Scientist: How does a nanobody grip a surface where greasy and aromatic side chains lie among hydroxyls, charges and exposed backbone? That is the problem at this site on glutathione S-transferase 2 isoform X1 from Parasteatoda tepidariorum.

The target sequence is: MPIDLYMHPMSSPCRAVLITAEQLGIKFNKKIVDVLTGEQFTPEYMKINPQHCVPTINDDGFFLWESRAILKYLVNQYAPNSLLYPKNPKIRATVDRLLYFDIDVLYKAQQEVLYPTISKGETADSEKQEAYKKALEYLEMFLSKTAYVAGNSVTIADYSILASITSTEVC

The starting nanobody is: QVQLQESGGGLVQAGGSLRLSCVASGRIDNGYSHVWFRQAPGKERKFVAAIYGDIIKYAESVKGRFTISRDNAKNTVHLQMNSLKPEDTAVYYCHSANYFTREHYWGKGTQVTVSS

Modelled complex:
Amino acid sequence: MPIDLYMHPMSSPCRAVLITAEQLGIKFNKKIVDVLTGEQFTPEYMKINPQHCVPTINDDGFFLWESRAILKYLVNQYAPNSLLYPKNPKIRATVDRLLYFDIDVLYKAQQEVLYPTISKGETADSEKQEAYKKALEYLEMFLSKTAYVAGNSVTIADYSILASITSTEVC
Amino acid sequence: QVQLQESGGGLVQAGGSLRLSCVASGRIDNGYSHVWFRQAPGKERKFVAAIYGDIIKYAESVKGRFTISRDNAKNTVHLQMNSLKPEDTAVYYCHSANYFTREHYWGKGTQVTVSS
Repeated sequence: MPIDLYMHPMSSPCRAVLITAEQLGIKFNKKIVDVLTGEQFTPEYMKINPQHCVPTINDDGFFLWESRAILKYLVNQYAPNSLLYPKNPKIRATVDRLLYFDIDVLYKAQQEVLYPTISKGETADSEKQEAYKKALEYLEMFLSKTAYVAGNSVTIADYSILASITSTEVC
Repeated sequence: QVQLQESGGGLVQAGGSLRLSCVASGRIDNGYSHVWFRQAPGKERKFVAAIYGDIIKYAESVKGRFTISRDNAKNTVHLQMNSLKPEDTAVYYCHSANYFTREHYWGKGTQVTVSS
């Protein structure tokens, strides 16, 4: 059976999952969750994901959320020899470190800048803008050393980071 | 922290009207969605209506009878309930959430009882 993907089109983490799945030849049964009007808080969705977020997958009864965990799962389960998530421990650890950089530094800082603009039409304060600028400087430093963020071949870290940096313009 | 307090529930005869209010203790803005849910005894909580900016949604069972609205100056969301039916009997919960900050809050609920 195809994997169910609970998602919303404006979500950059959902885009990371879609990009990775396309590269792996995985097709989803896409199920739109209207997160802007609170659908994720219905009992129906809370049974699927009690943390009420997207993306969420259902792989034949295996429910998983957190886009960066989903990326690893898709490679490990459906393309375990793919260089998108290499098996070499040092390379894999570097990919994992960059996924943590993406969620905790880059995406987090971006969201703190983006929220005042989207919800209030205001510019984020200078501290938040500086934090996002610094996150981008780290990313540029990583890319000054290798063709891709984790080395000389594209990995799931590149797809996750690409989705994050392209979300500032979407709406 | 935002706290939500519902009011306006009570006992009403079928065909009657009630107006529920949900007052937020903290500032809310257009980045928040506001949702009314209801829960009959022994049943799961069910969606009733939502408002987010200019977007308004209703459960099919209440379309044309219920109207959700918001007064940002008073930090208040309303649910006008007309043509009430016994099956509308439930505890009504106010819920407010900001998807981007992941903040979300629940009220304690207000009882609505519609007698036939």

Colleague: It has to cover the nonpolar patches while giving buried polar groups a partner. All structures and outcomes here are computed, not measured, so real binding may differ. Numbering runs sequentially along each chain and follows no antibody scheme.

At the start, the binder's CDR2 lies against target Leu36 and Thr37, CDR3 spans target Phe41 and Tyr115, and CDR1 reaches target Tyr115 and Lys120. Each mutant is compared with its parent, the best design so far.

Scientist: Would you keep the binder mutant Asn98Leu + Tyr99Phe or drop it?

Colleague: Drop it; predicted binding suffers badly. In the parent's CDR3, Asn98 hydrogen-bonds to target Tyr115, and Tyr99 rests against target Val35. Both mutations remove polar groups, but the mutant cannot be placed reliably on the target, so its contacts offer no explanation.

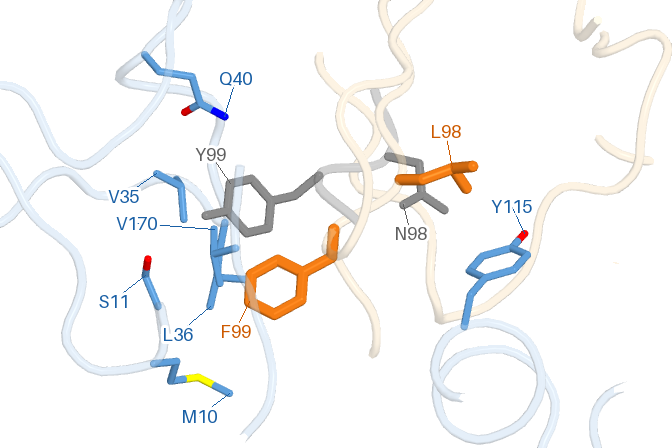
Asn98Leu + Tyr99Phe near target Val35, Leu36 and Tyr115, with old side chains gray, new ones orange and target residues blue. The close-ups each come from a single predicted structure, whose polar contacts are dashed; the description keeps to bonds found in a majority of the models.

Scientist: Does Ala97His impair binding?

Colleague: No, it improves predicted binding, and this mutant becomes the parent. Like alanine, the CDR3 histidine contacts target Phe41, but it also hydrogen-bonds to the backbone of target Val35. Binder Ser33 gains a bond to the backbone of target Leu36 too. The imidazole probably helps by combining a flat packing surface with polar nitrogens.

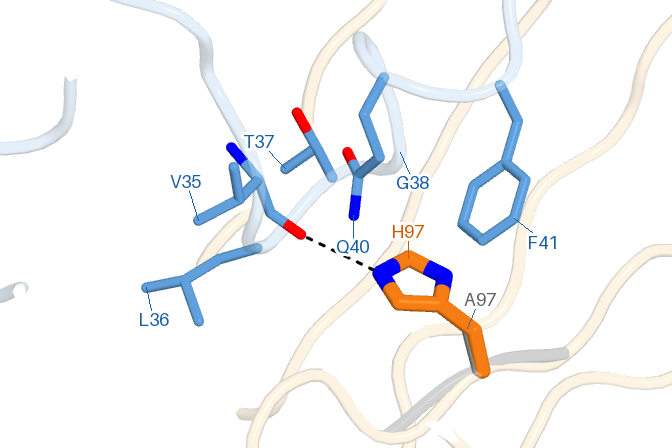
Ala97His beside target Val35, Leu36, Gln40 and Phe41.

Scientist: Can Asn30Ile + Asn98His out-bind the parent?

Colleague: No, it is predicted to fall short. In CDR1, residue 30 goes from grazing target Ser119 to forming a backbone-to-backbone hydrogen bond with it. Binder His98 lies against target Tyr115 and Ser119 but lacks the asparagine's bond to Tyr115. That loss may be the cost, though the mutations aren't separated.

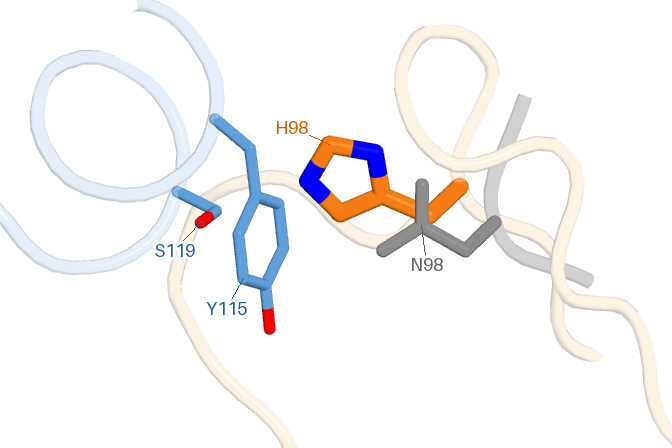
Asn98His with target Tyr115 and Ser119.

Scientist: In what direction, if any, would Tyr52Arg move binding?

Colleague: Downward, in the prediction. The CDR2 tyrosine leans on target Leu36, whereas arginine only skims Leu36 and Ile118. Binder Phe37 also loses contact with target Phe41. A ring seems to suit that leucine better than a flexible, charged chain does.

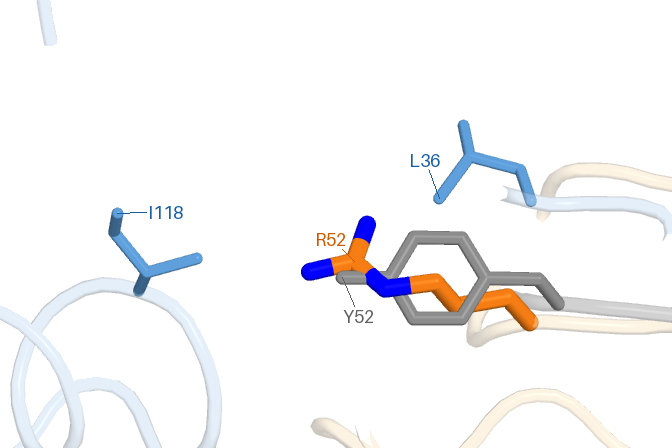
Tyr52Arg near target Leu36 and Ile118.

Scientist: I'm curious whether Gly31Tyr leaves the target bound more firmly.

Colleague: No, less firmly, as modelled. The CDR1 glycine hardly reaches target Ser119, and tyrosine does settle against it. But the binder shifts, separating its Asp29 from target Lys120 and its Phe100 from target Ile118. The ring may be too bulky to fit without disturbing its neighbours.

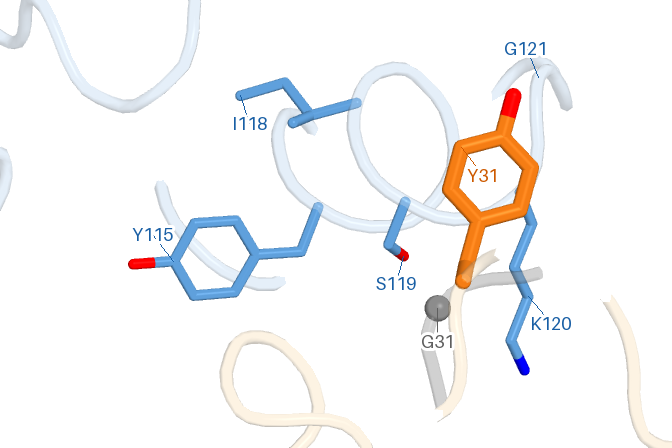
Gly31Tyr alongside target Tyr115, Ile118, Ser119 and Lys120.

Scientist: Compare Tyr52His + Gly53Arg with the parent: which binds more tightly?

Colleague: The mutant is predicted to, so both mutations carry forward. Binder His52 keeps a ring against target Leu36. Next to it, Arg53 hydrogen-bonds to the backbone of target Ile118, where glycine has no lasting contact. Binder His104 also gains a bond to the target's own His52. Arginine's reach plausibly helps, but the credit belongs to the pair.

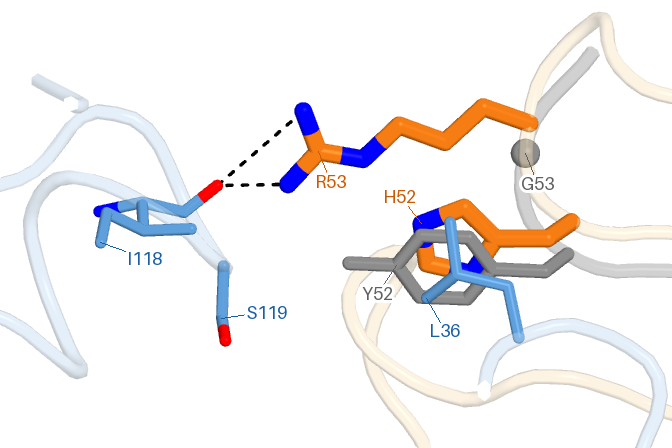
Tyr52His + Gly53Arg with target Leu36, Ile118 and Ser119.

Scientist: Would you keep Gly31Leu or drop it?

Colleague: Keep it as the new parent; computed binding improves. In the current parent, Gly31 shares a backbone hydrogen bond with target Ser119. Leucine instead nestles against target Tyr115, Ile118 and Ser119, while binder Asn30 gains bonds to that serine's backbone and side chain. Binder Asp29 trades contact with target Lys120 for packing against Tyr115. A branched aliphatic chain apparently fills this space better than tyrosine does.

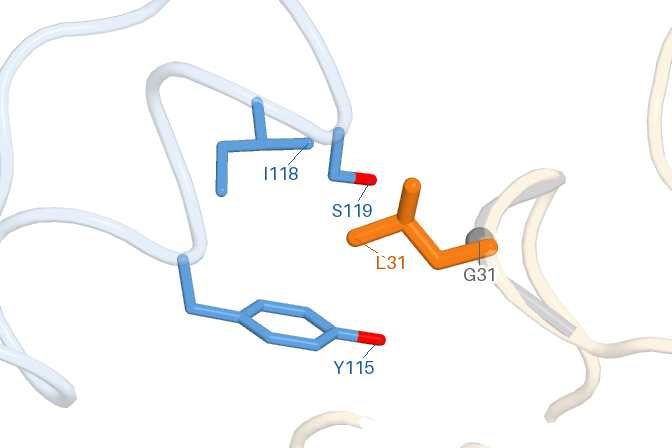
Gly31Leu beside target Tyr115, Ile118 and Ser119.

Scientist: Does Ala50His + His52Ile impair binding?

Colleague: Yes, predicted binding is severely impaired. The parent's CDR2 sets Ala50 against target Thr37 and His52 against target Leu36. No dependable arrangement emerges for the mutant, so crowding at position 50 and loss of the ring at 52 remain guesses.

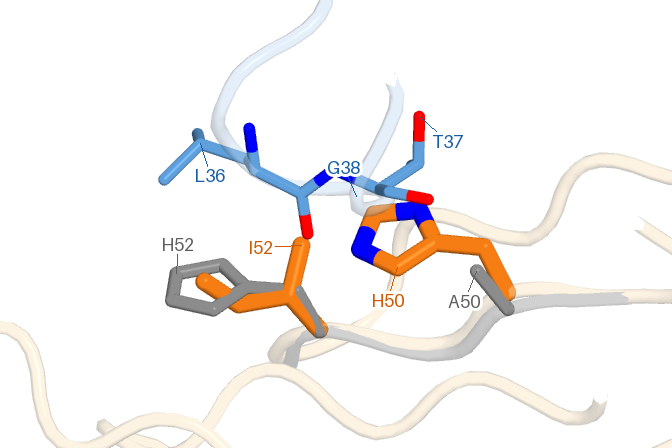
Ala50His + His52Ile laid onto the parent's pose, near target Leu36, Thr37 and Gly38.

Scientist: Can Ile28Leu + Phe100Trp out-bind the parent?

Colleague: Yes, it is expected to, and both mutations stay. Binder residue 28, in CDR1, has no consistent target contact either way. In CDR3, Phe100 touches target Met10, Tyr115 and Ile118, while tryptophan exchanges Met10 for Leu36. The larger indole may better bridge the target's Leu36 loop and Tyr115 helix, although an indirect effect of Leu28 can't be excluded.

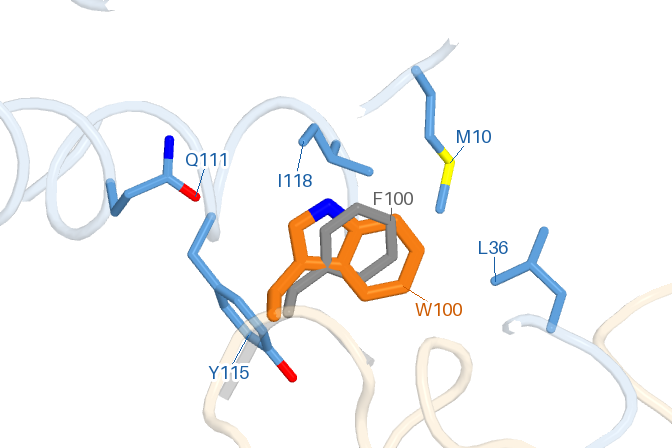
Phe100Trp among target Met10, Leu36, Tyr115 and Ile118.

Scientist: Which way, if at all, would Asn30Gly + Leu31Gly move binding?

Colleague: Downward, by prediction. The glycines merely brush target Ser119, giving up the asparagine's hydrogen bonds to it and the leucine's packing against target Tyr115 and Ile118. Binder His97 also loses a bond it makes to target Gln40 in the parent. Two adjacent glycines may loosen the loop as well.

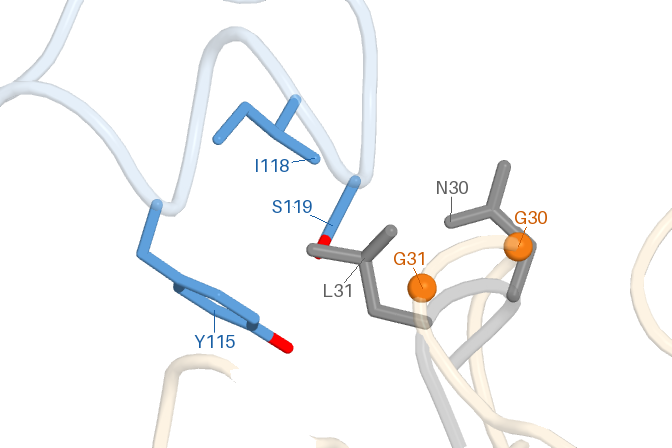
Asn30Gly + Leu31Gly near target Tyr115, Ile118 and Ser119.

Scientist: I wonder whether Asp29Leu holds the target more firmly than the parent does.

Colleague: No, far less firmly, according to the model. Binder Asp29 both hydrogen-bonds to target Tyr115 and lies against it, while leucine sits by target Ser119 and Lys120 instead. Binder Asn30 loses its bonds to Ser119, and binder Leu31 leaves Tyr115. This suggests that the aspartate anchors that whole stretch of CDR1.

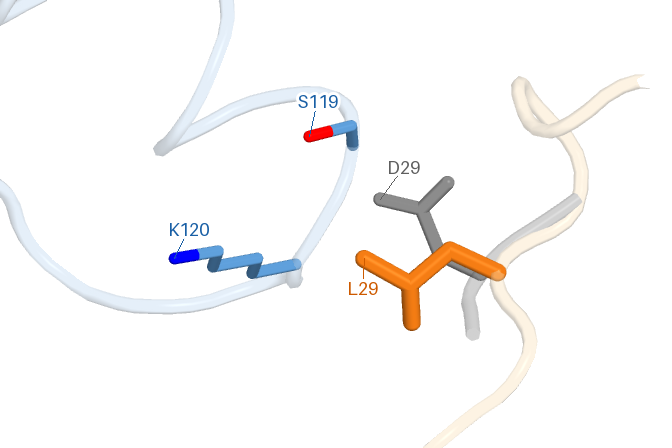
Asp29Leu near target Ser119 and Lys120, with the parent laid onto the mutant's pose.

Scientist: Between Ile55Val + Tyr99Ile and the parent, which binds more tightly?

Colleague: Neither; their predicted binding looks about equal, so the parent stays. In CDR2, Val55 meets target Leu36, which isoleucine only grazes. Binder residue 99 keeps target Val35 and swaps Met10 for Leu36. Extra packing elsewhere may offset lost hydrogen bonds, from binder Arg53 to the target Ser119 backbone and from binder His97 to target Gln40.

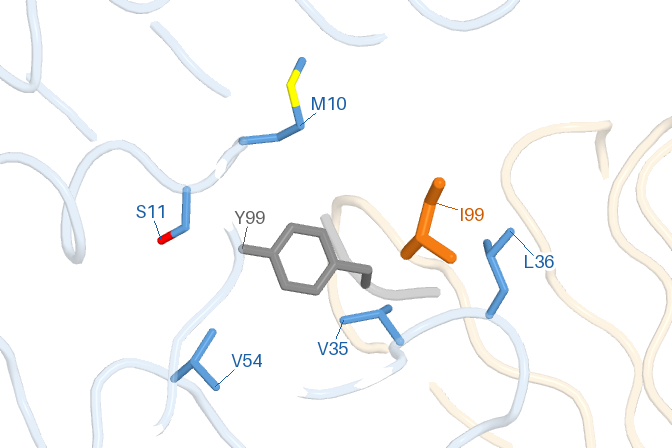
Tyr99Ile with target Met10, Val35 and Leu36.

Scientist: Would you keep or drop Asn98Leu + Trp100Phe?

Colleague: Drop it; modelled binding suffers. Binder Leu98 touches target Tyr115, but its side chain cannot replace the asparagine's hydrogen bond. Binder Phe100 retains Tyr115 while losing the tryptophan's hold on target Leu36 and Ile118. Either loss could matter, and a new salt bridge from binder Arg102 to target Glu66 apparently doesn't compensate.

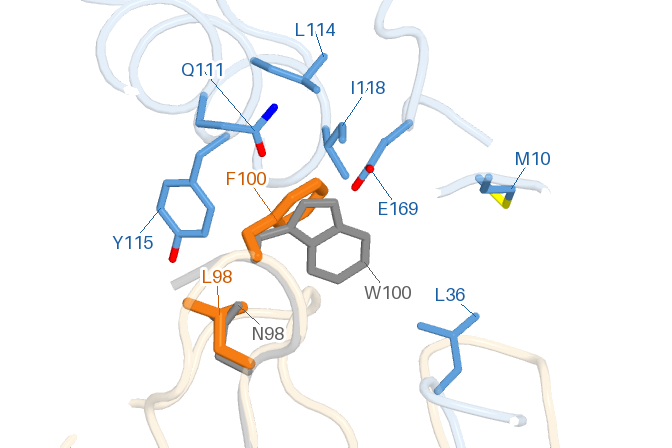
Asn98Leu + Trp100Phe beside target Leu36, Tyr115 and Ile118.

Scientist: Does Leu31Phe + Tyr99Phe impair binding?

Colleague: Yes, the predicted loss is large. Binder Phe31 touches the same target residues as leucine, and Phe99 keeps target Val35 while trading Met10 for Ser11 and Val54. However, binder Asn30 loses a hydrogen bond to target Ser119, and binder Arg53 loses its bonds to the backbone of target Ile118 and Ser119. A ring at 31 may displace these neighbours, but the change at 99 could also contribute.

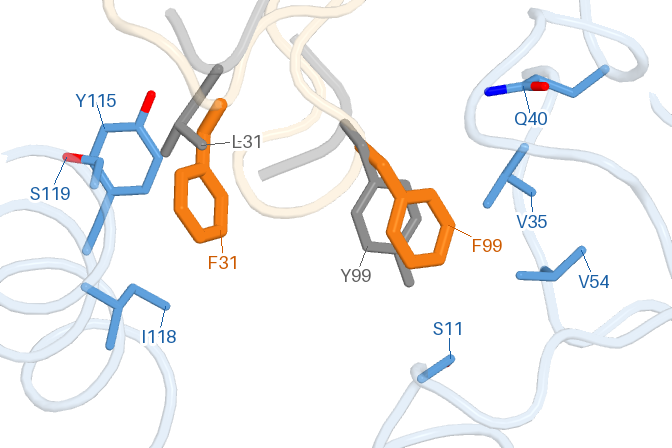
Leu31Phe + Tyr99Phe among target Ser11, Val35, Val54, Tyr115, Ile118 and Ser119.

Scientist: Can Ala50Ser out-bind the parent?

Colleague: No, its computed binding falls short. Serine rests against target Thr37 just as alanine does, while binder His97 loses its bond to target Gln40. The local contacts don't explain the result; perhaps burying a hydroxyl without a partner is costly.

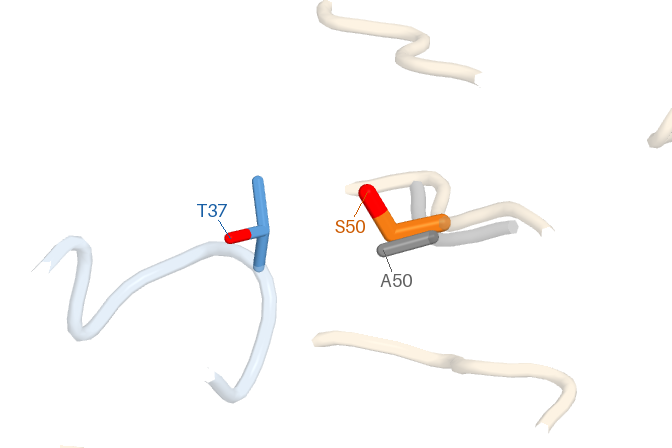
Ala50Ser next to target Thr37.

Scientist: Which design comes out best overall?

Colleague: The one carrying Ile28Leu + Gly31Leu + Tyr52His + Gly53Arg + Ala97His + Phe100Trp. It is predicted to bind far better than the start, with a confidently modelled interface.

Its sequence is: QVQLQESGGGLVQAGGSLRLSCVASGRLDNLYSHVWFRQAPGKERKFVAAIHRDIIKYAESVKGRFTISRDNAKNTVHLQMNSLKPEDTAVYYCHSHNYWTREHYWGKGTQVTVSS

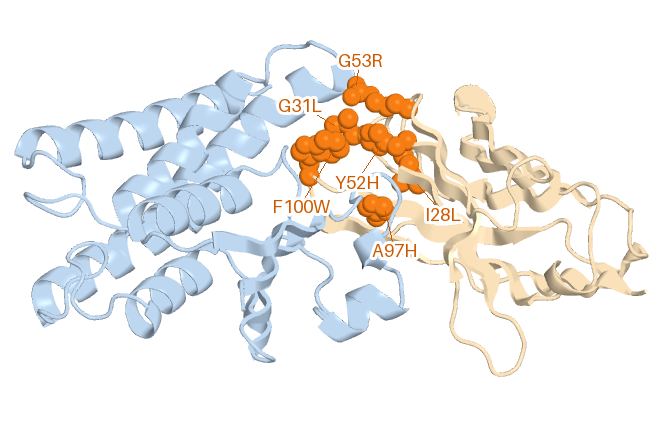
The whole final complex, with the target pale blue, the binder pale orange and side chains that differ from the start as orange spheres.

Scientist: So what does this target want from a binder?

Colleague: The predictions favor close packing surrounded by hydrogen bonds. At the target helix bearing Tyr115, Ile118 and Ser119, that means an aliphatic Leu31 and a broad Trp100 on the binder, with Asp29, Asn30, Arg53 and Asn98 as polar partners. Single mutations support Asp29 and Leu31, while the others rest on paired changes.

Along the target stretch from Val35 to Phe41, they favor a small nonpolar Ala50, a ring at binder position 52, and a His97 that both packs and hydrogen-bonds. Binder Phe37, His95, His104 and Trp106 also surround target Phe41, and binder Lys57 and Glu44 form salt bridges with target Asp34 and Lys47 respectively, though no mutant tests these.

The predictions argue against leucine at binder position 29, aromatic rings or glycine at 31, larger residues at 50, arginine at 52, and replacing Asn98. Position 99 is less clear: isoleucine is tolerated alongside Val55, whereas both phenylalanine mutants fare far worse, each with a second mutation. Throughout, added bulk tends to be favored where the neighbouring hydrogen bonds survive.